How can a small protein cover a surface where oily and aromatic side chains lie among charged ones? It has to shield the nonpolar patches from water while leaving each charge a partner or access to solvent. Here that surface belongs to a replication-relaxation family protein from Bacillaceae, and the binder is a 65-residue minibinder with two helices and a tail.

Target sequence, possibly a single domain: LNSGAYHASVAKHMKGNKSSTQIHGSTMTIVKPDWIIELKGSKGIRDAIINIELDMGTEPIETLAQKVFKYALLAEKNRDKLHIMDIVIADNSFSNRTTLSNGIGRTENIVKRFNADSAVINRAKESGLKIIVRPLRHNVKAVYEALRKN

Starting binder: MKKSEQKRLFKILLTSWYRFMKKALEKAGRSSRRARRRLRRFFKEILKEFEEDLKNGDNFDFEIV

A model of the two together, with the target as the first chain:
């Protein structure tokens, strides 16, 4: 697929997917996102990696906050790419059986937790990590905006 | 970006998202002809909303950080 600004190169799905980085010449696995989208940027545009965390509402929000530090480390060690941690709230657009309804309540709770924690916010800013938290219904637009601004 | 390039990028994302969602349904044991039709309709609606947003200017959702 080709947009003129980006090429889709890799899409991996579900459990077992891993993102790795090199630390002191060694490769280590830091995160296991649910899905990975890699886009090759055109001339003058950084490649982008989108690490998708599908949120069913069952994971403690503190666990999500701790993952920010892991994704930030990955971003810091690979600054030649735009790194996005994309938390997708599995709202009723995903499944009629979700307990998250339109996902707004869960979204607001996660955003409140992240914004209340200067360590999380500062680490993301320092590493260049972009964090997206949106219900599925609005998530693709948010990712699109981050890519457009890259 | 030109509007045509914006549409193409968004469609690339929708294609990746469709594959993700389809796999998620399969893993959950909920993939069926009806579920796939609903998923396609959902993505058509999302694309239509994006095209309307482009006609009305840049009014996209804000990301955190």
């Amino acid at each position: 697929l080709n947009s003129g600004a980006y090429h889709a190169s890799v899409a991996k799905h579900m459990k077992g997917n891993k993102s790795s980085t090199q630390i002191h010449g060694s490769t280590m696995t830091i995160v296991k996102p649910d899905w990975i989208i890699e886009l090759k940027g055109s001339k003058g545009i950084r490649d982008a990696i989108i690490n998708i965390e599908l949120d069913m509402g069952t994971e403690p929000i503190e666990t999500l906050a701790q993952k920010v530090f892991k994704y930030a480390l990955l971003a810091e060690k690979n600054r030649d790419k735009l790194h996005i941690m994309d938390i997708v709230i599995a709202d009723n657009s995903f499944s009629n059986r979700t307990t998250l309804s339109n996902g707004i309540g869960r979204t607001e709770n996660i955003v409140k937790r992240f914004n209340a924690d200067s360590a999380v916010i500062n680490r993301a800013k320092e590493s260049g990590l972009k964090i997206i938290v949106r219900p599925l219904r609005h998530n693709v637009k948010a990712v699109y905006e981050a890519l457009r601004k890259n | 970006m030109k509007k045509s390039e914006q549409k193409r990028l968004f469609k690339i994302l929708l294609t990746s998202w469709y594959r993700f969602m389809k796999k998620a349904l399969e893993k959950a044991g909920r993939s069926s002809r009806r579920a796939r039709r609903r998923l396609r309709r959902f993505f058509k609606e999302i694309l239509k909303e994006f095209e309307e947003d482009l006609k009305n200017g840049d009014n996209f959702d804000f990301e955190i950080v």

Nothing here is measured in a lab: both the structures and the effects of changes are computed predictions. Each step alters the running best, and its changes are carried forward only if it comes out ahead.

## Step 1: A35N and V65I

Problem: What do A35N in helix 2 and V65I at the tail's end do?

Solution: The pair is computed to be neutral. Position 35 makes no lasting contact either way. I65 settles against target V111, F114 and I131 and forms a backbone hydrogen bond with the last, but binder I64 loses that same partner, suggesting an even trade.

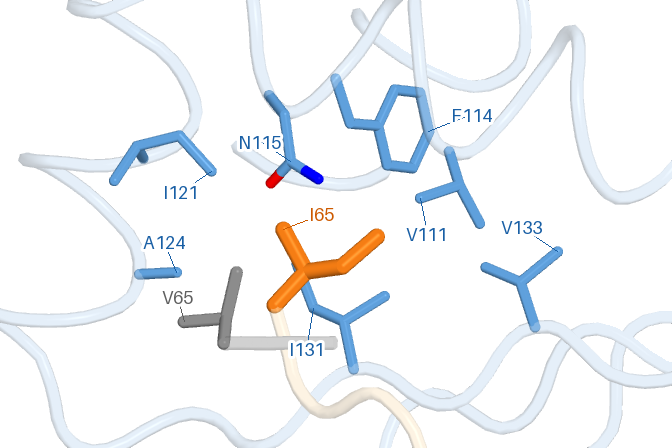
V65I, with the old side chain gray, the new one orange, and target residues including V111, F114 and I131 blue. Throughout, dashed lines are the polar contacts of just the one model drawn; the description keeps to bonds found in a majority of the models.

## Step 2: F20L and F62W

Problem: How do F20L in helix 1 and F62W in the tail fare?

Solution: They come out behind in the prediction. F20 spans target D34, W35, I52 and L54, whereas leucine reaches only W35. W62 trades a backbone hydrogen bond to target R134 for packing on H138, K141, A142 and E145, which may not repay the lost coverage.

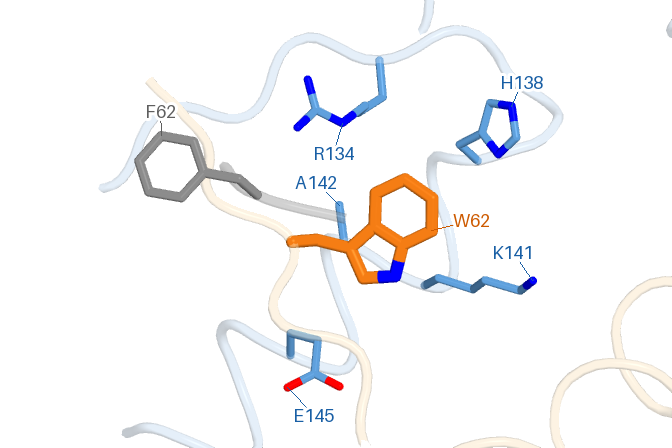
F62W beside target R134, H138, K141 and E145.

## Step 3: L13T and F62L

Problem: What follows from L13T in helix 1 with F62L in the tail?

Solution: This is predicted to be severely damaging, and the binder can no longer be placed reliably. L13 normally lies against target V140, V143, Y144 and L147. A hydroxyl plausibly suits that oily patch poorly, though F62L may contribute.

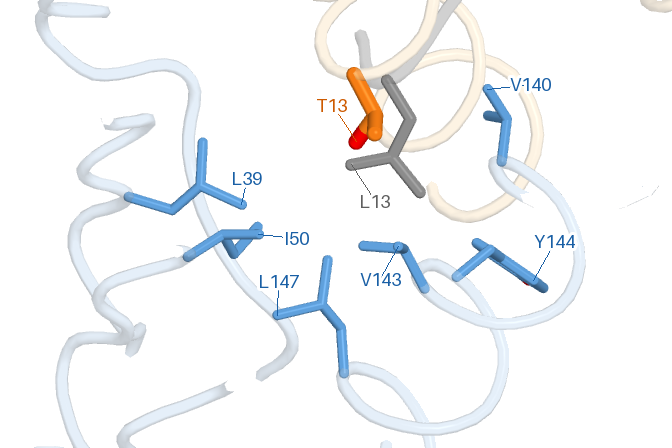
L13T among target V140, V143, Y144 and L147.

## Step 4: F10Y and F50Y

Problem: What if F10Y and F50Y add a hydroxyl to each helix?

Solution: The result is computed to be unfavorable. Y10 retains target V140, K141 and Y144, but Y50 only grazes the target Y144 that phenylalanine rests on. The hydroxyls may be awkward to bury.

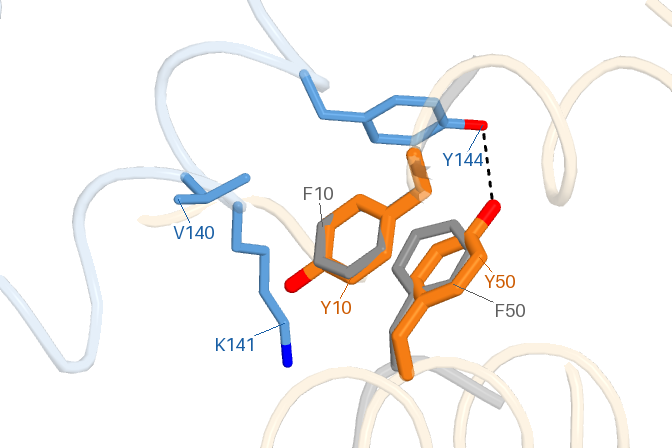
F10Y and F50Y near target V140, K141 and Y144.

## Step 5: W17Q and R30K

Problem: How does the design take W17Q in helix 1 and R30K in the connecting loop?

Solution: They are predicted to be tolerated, without gain. Q17 gives up target I52 and V88, keeps L136 and V140, and hydrogen-bonds to N139, so the large ring appears dispensable. K30 still puts a positive charge beside target R97.

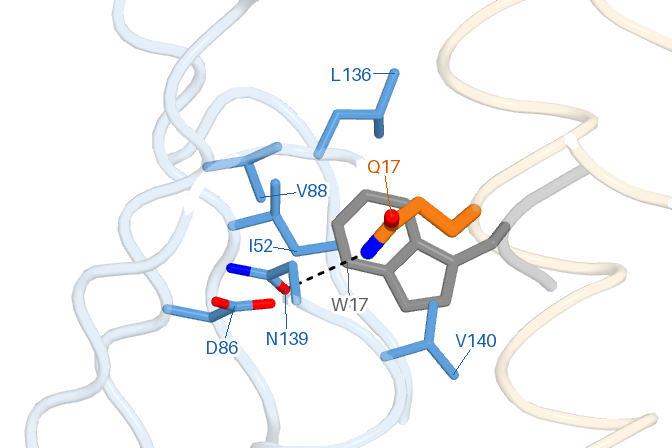
W17Q with target I52, V88, L136, N139 and V140.

## Step 6: E5Y and A24Q

Problem: What comes of E5Y and A24Q, both in helix 1?

Solution: The prediction is about level, so the starting design remains the running best. Neither residue at position 5 holds a contact. Q24 adds target L54 to its contact with F94, with no evident net benefit.

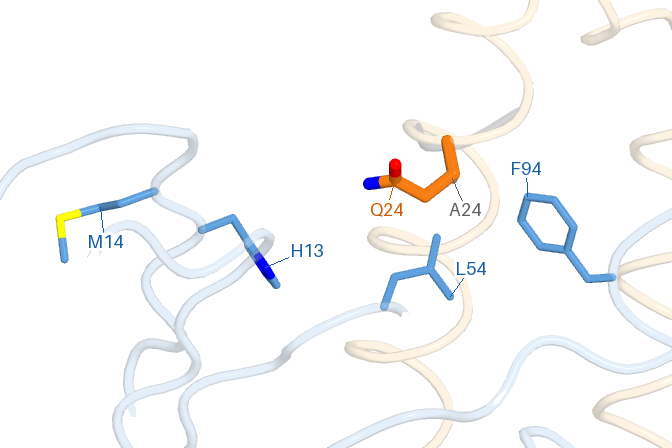
A24Q near target L54 and F94.

## Step 7: A28H and R30L

Problem: What do A28H, late in helix 1, and R30L in the loop do?

Solution: They come out ahead in the prediction and are carried forward. H28 reaches target M56, which alanine does not. L30 lies against target F94 and R97, removing a likely repulsion between arginines, and binder K27 gains a salt bridge to target D34. Either change could be responsible.

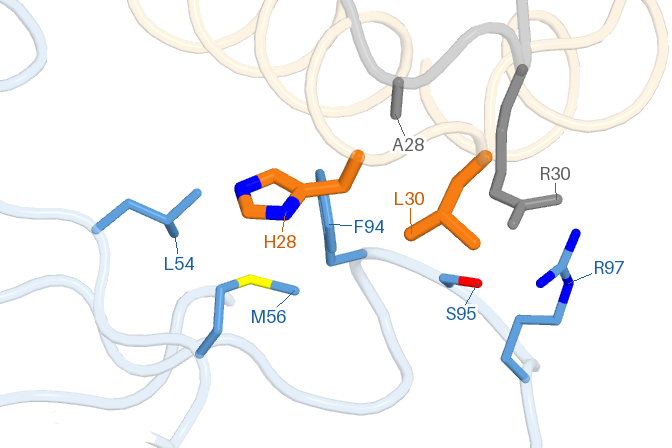
R30L and A28H beside target M56, F94 and R97.

## Step 8: F20Y and I64E

Problem: How do F20Y in helix 1 and I64E in the tail compare with the new running best?

Solution: They are computed to be unfavorable. Y20 keeps the ring's partners, while E64 exchanges packing on target K130 and I131 for a salt bridge to K130. Burying a hydroxyl or losing nonpolar tail contact could explain the cost.

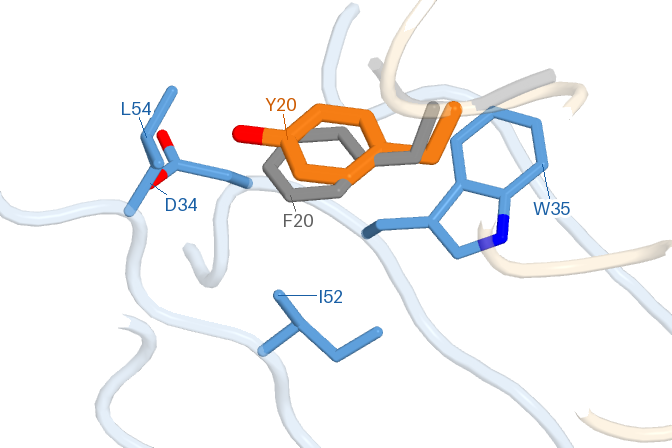
F20Y among target D34, W35, I52 and L54.

## Step 9: F43Y and F50L

Problem: What happens when helix 2 takes F43Y and F50L?

Solution: The design falls behind in the prediction. Position 43 loses its faint contact with target L136 and V140, and L50 no longer holds target Y144. Leucine may lack the ring's reach.

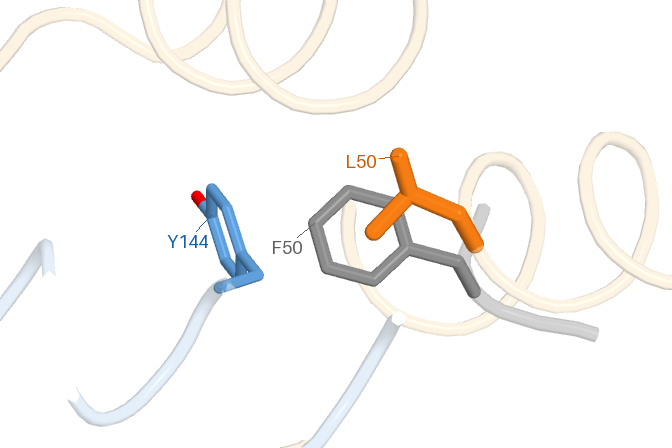
F50L with target Y144.

## Step 10: N59Y and V65L

Problem: Do N59Y and V65L in the tail make a difference?

Solution: Their computed effect is negligible. Position 59 moves from brushing target E145 to resting on R148. L65 keeps target I131 but loses I121 and the backbone hydrogen bond, so gains and losses may cancel.

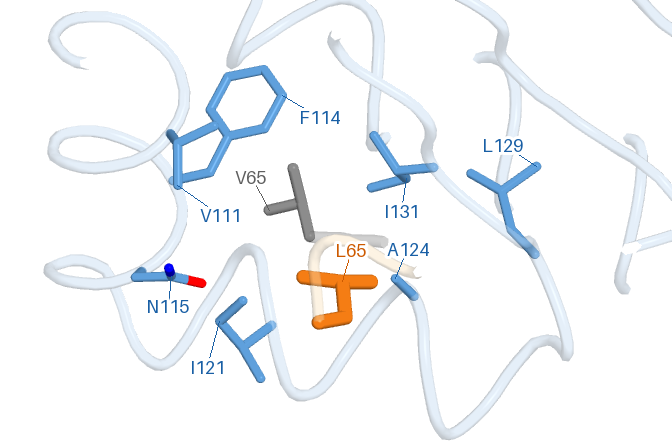
V65L near target I121 and I131.

## Step 11: R38L and I46P

Problem: What is the effect of R38L and I46P in helix 2?

Solution: It is computed to be strongly unfavorable. R38 hydrogen-bonds to the backbone of target N92 and leans on N96, whereas leucine meets only S93. Position 46 has little contact either way, but proline lacks a backbone NH and may distort the helix.

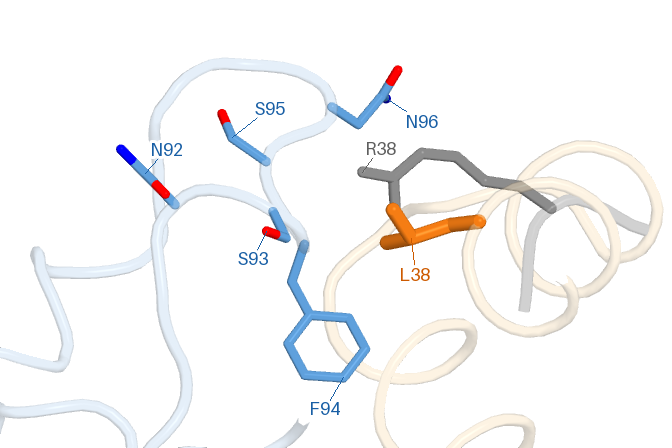
R38L beside target N92, S93 and N96.

## Step 12: L13W and E49R

Problem: How do L13W in helix 1 and E49R in helix 2 fare?

Solution: They come out far behind, with no dependable predicted placement. Tryptophan may crowd the patch around target V140 and L147. E49R also reverses a charge that pairs with target R137 and K141, probably inviting repulsion.

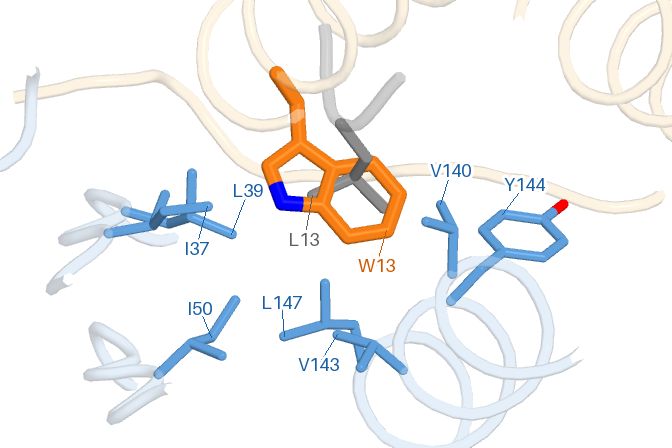
L13W among target V140, V143, Y144 and L147.

## Step 13: E5V and F50Y

Problem: What if E5V in helix 1 accompanies F50Y in helix 2?

Solution: The pair is predicted to be highly damaging. V5 gains target G4 and A5, and Y50 adds a hydrogen bond to its packing on target Y144, while binder L13 loses target V140. These contacts do not explain so large a drop.

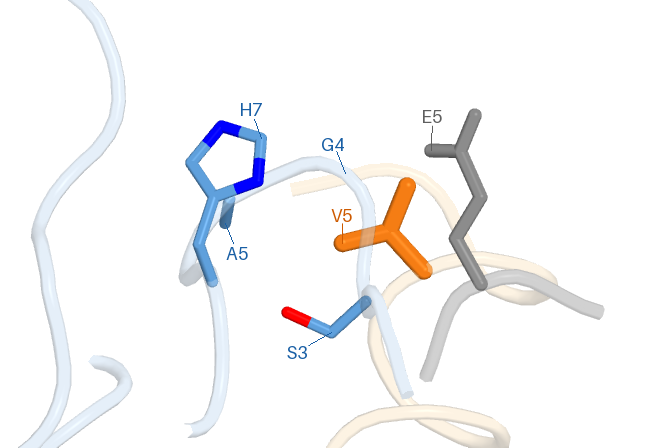
E5V near target G4 and A5.

## Step 14: H28F and F42L

Problem: What do H28F in helix 1 and F42L in helix 2 bring?

Solution: They are predicted to be tolerated, but offer no advance and are not kept. F28 still meets target M56, and L42 still covers target S93, L136 and R137. Both positions seem to allow some variety.

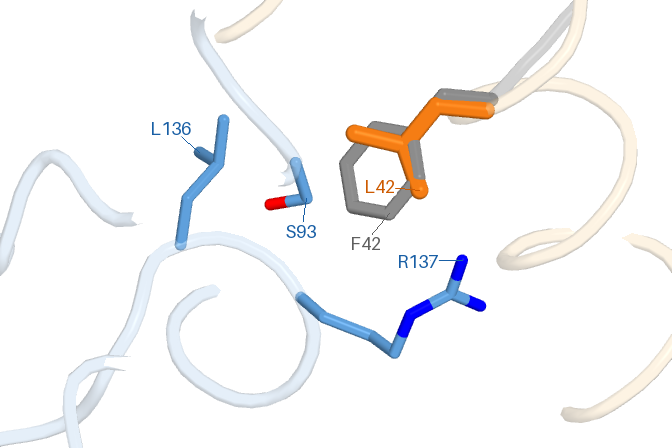
F42L with target S93, L136 and R137.

## Step 15: M1L and R38Y

Problem: How does the design respond to M1L at the N-terminus and R38Y in helix 2?

Solution: It lands far behind in the prediction. L1 sits more firmly on target A5. Y38 leaves target N92 and N96 to hydrogen-bond with the S93 backbone. Arginine may suit this target loop particularly well, though it is never changed alone.

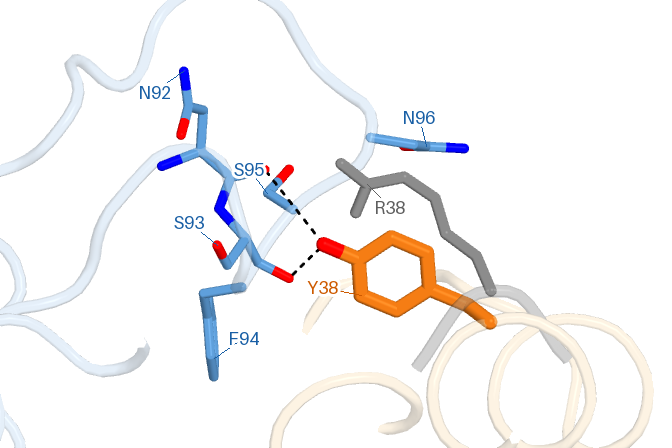
R38Y beside target N92, S93 and N96.

## Step 16: K23I and L25R

Problem: What happens when K23I and L25R move a positive charge along helix 1?

Solution: The move is computed to be unfavorable. I23 keeps target W35, and R25 keeps target F94 while adding a hydrogen bond to its backbone. The cost may lie elsewhere: binder K27 and R38 lose their polar links to target D34 and N92, respectively.

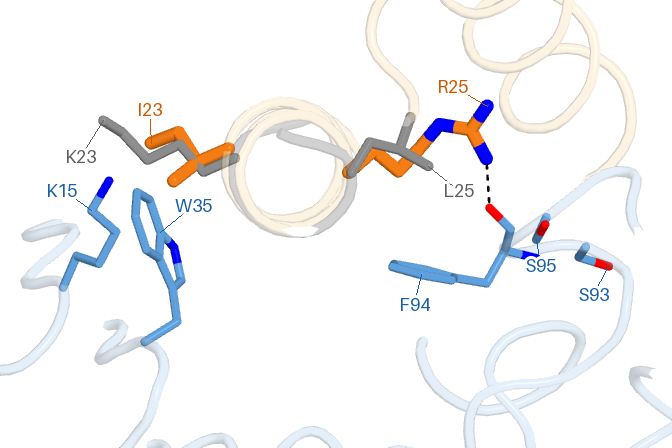
K23I and L25R near target W35 and F94.

## Step 17: L13V and W17I

Problem: What comes of shrinking two helix 1 side chains with L13V and W17I?

Solution: This is predicted to be advantageous, and both join the running best. V13 keeps target V140 and swaps Y144 and L147 for V143. I17 retains only target V140, releasing I37, I52 and V143. Binder M21 gains target L54 and binder F43 settles on target L136, so smaller nonpolar side chains may let the helices seat better.

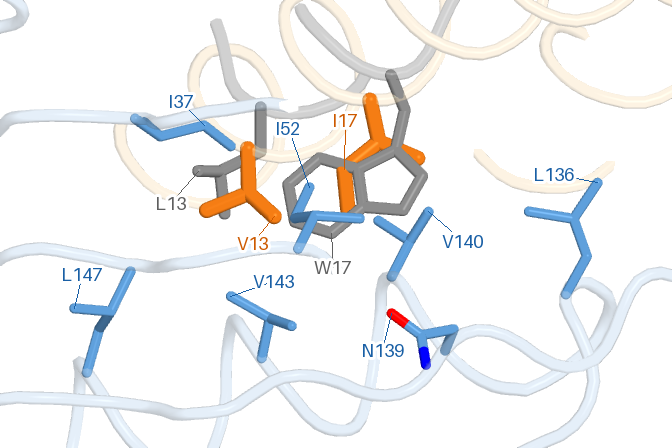
W17I and L13V among target I37, I52, V140 and V143.

## Step 18: L9F and F43Y

Problem: How do L9F in helix 1 and F43Y in helix 2 compare?

Solution: They are computed to be very unfavorable. F9 keeps target Y6, Y144 and L147, but nearby binder M1, E5 and R8 lose contacts, perhaps displaced by its bulk. Y43 loses target L136, possibly because its hydroxyl fits poorly.

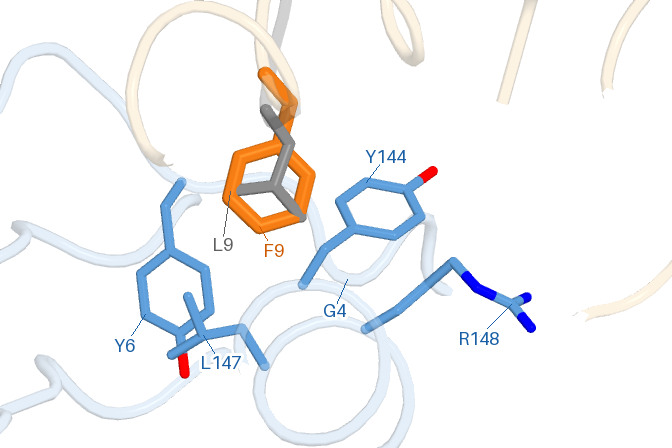
L9F beside target Y6, Y144 and L147.

## Step 19: K27A and F43E

Problem: What do K27A in helix 1 and F43E in helix 2 do?

Solution: They are predicted to be severely damaging. A27 cannot form the salt bridge to target D34, and E43 loses target L136, placing a charge where nonpolar packing is probably needed. Binder H28 also leaves target M56.

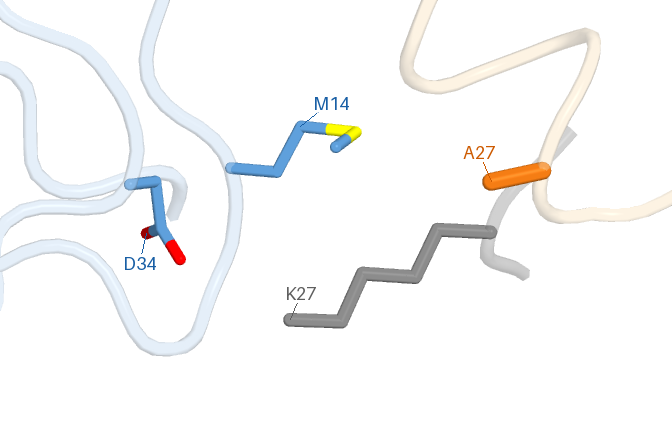
K27A near target M14 and D34.

## What this target asks of a binder

The overall best design carries L13V, W17I, A28H and R30L. It comes out far ahead of the start in the prediction, with a confidently modelled interface.

Final binder: MKKSEQKRLFKIVLTSIYRFMKKALEKHGLSSRRARRRLRRFFKEILKEFEEDLKNGDNFDFEIV

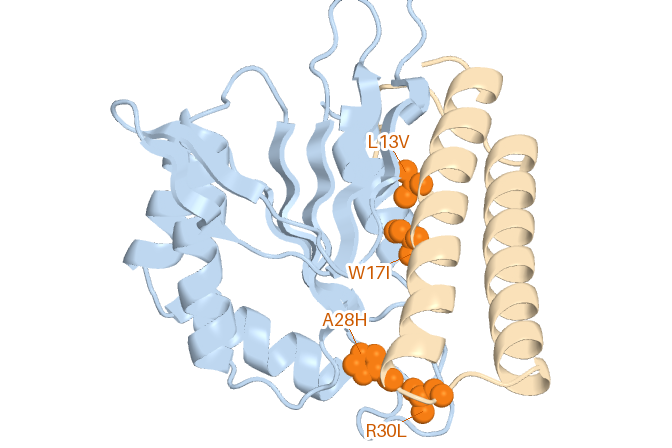
The final complex, with the target pale blue, the binder pale orange, and side chains that differ from the start as orange spheres.

Because changes come in pairs, preferences at single positions are inferences. The predictions favor a nonpolar face on helix 1: L9 and F10 around target Y144, modest aliphatic residues at 13 and 17 against target V140, and F20 across target W35, I52 and L54. Further along, they favor a ring at 28 by target M56 and leucine at 30 by target F94 and R97. On helix 2, they favor phenylalanine at 43 and 50, facing target L136 and Y144, and accept phenylalanine or leucine at 42.

At the polar rim, the predictions favor keeping K27 paired with target D34 and R38 against the backbone of target N92. The tail's end is more forgiving. They weigh against polar or very bulky residues at 13, tyrosine in place of the interface phenylalanines, a charge at 43, proline within helix 2, and positive side chains facing target R97, R137 or K141.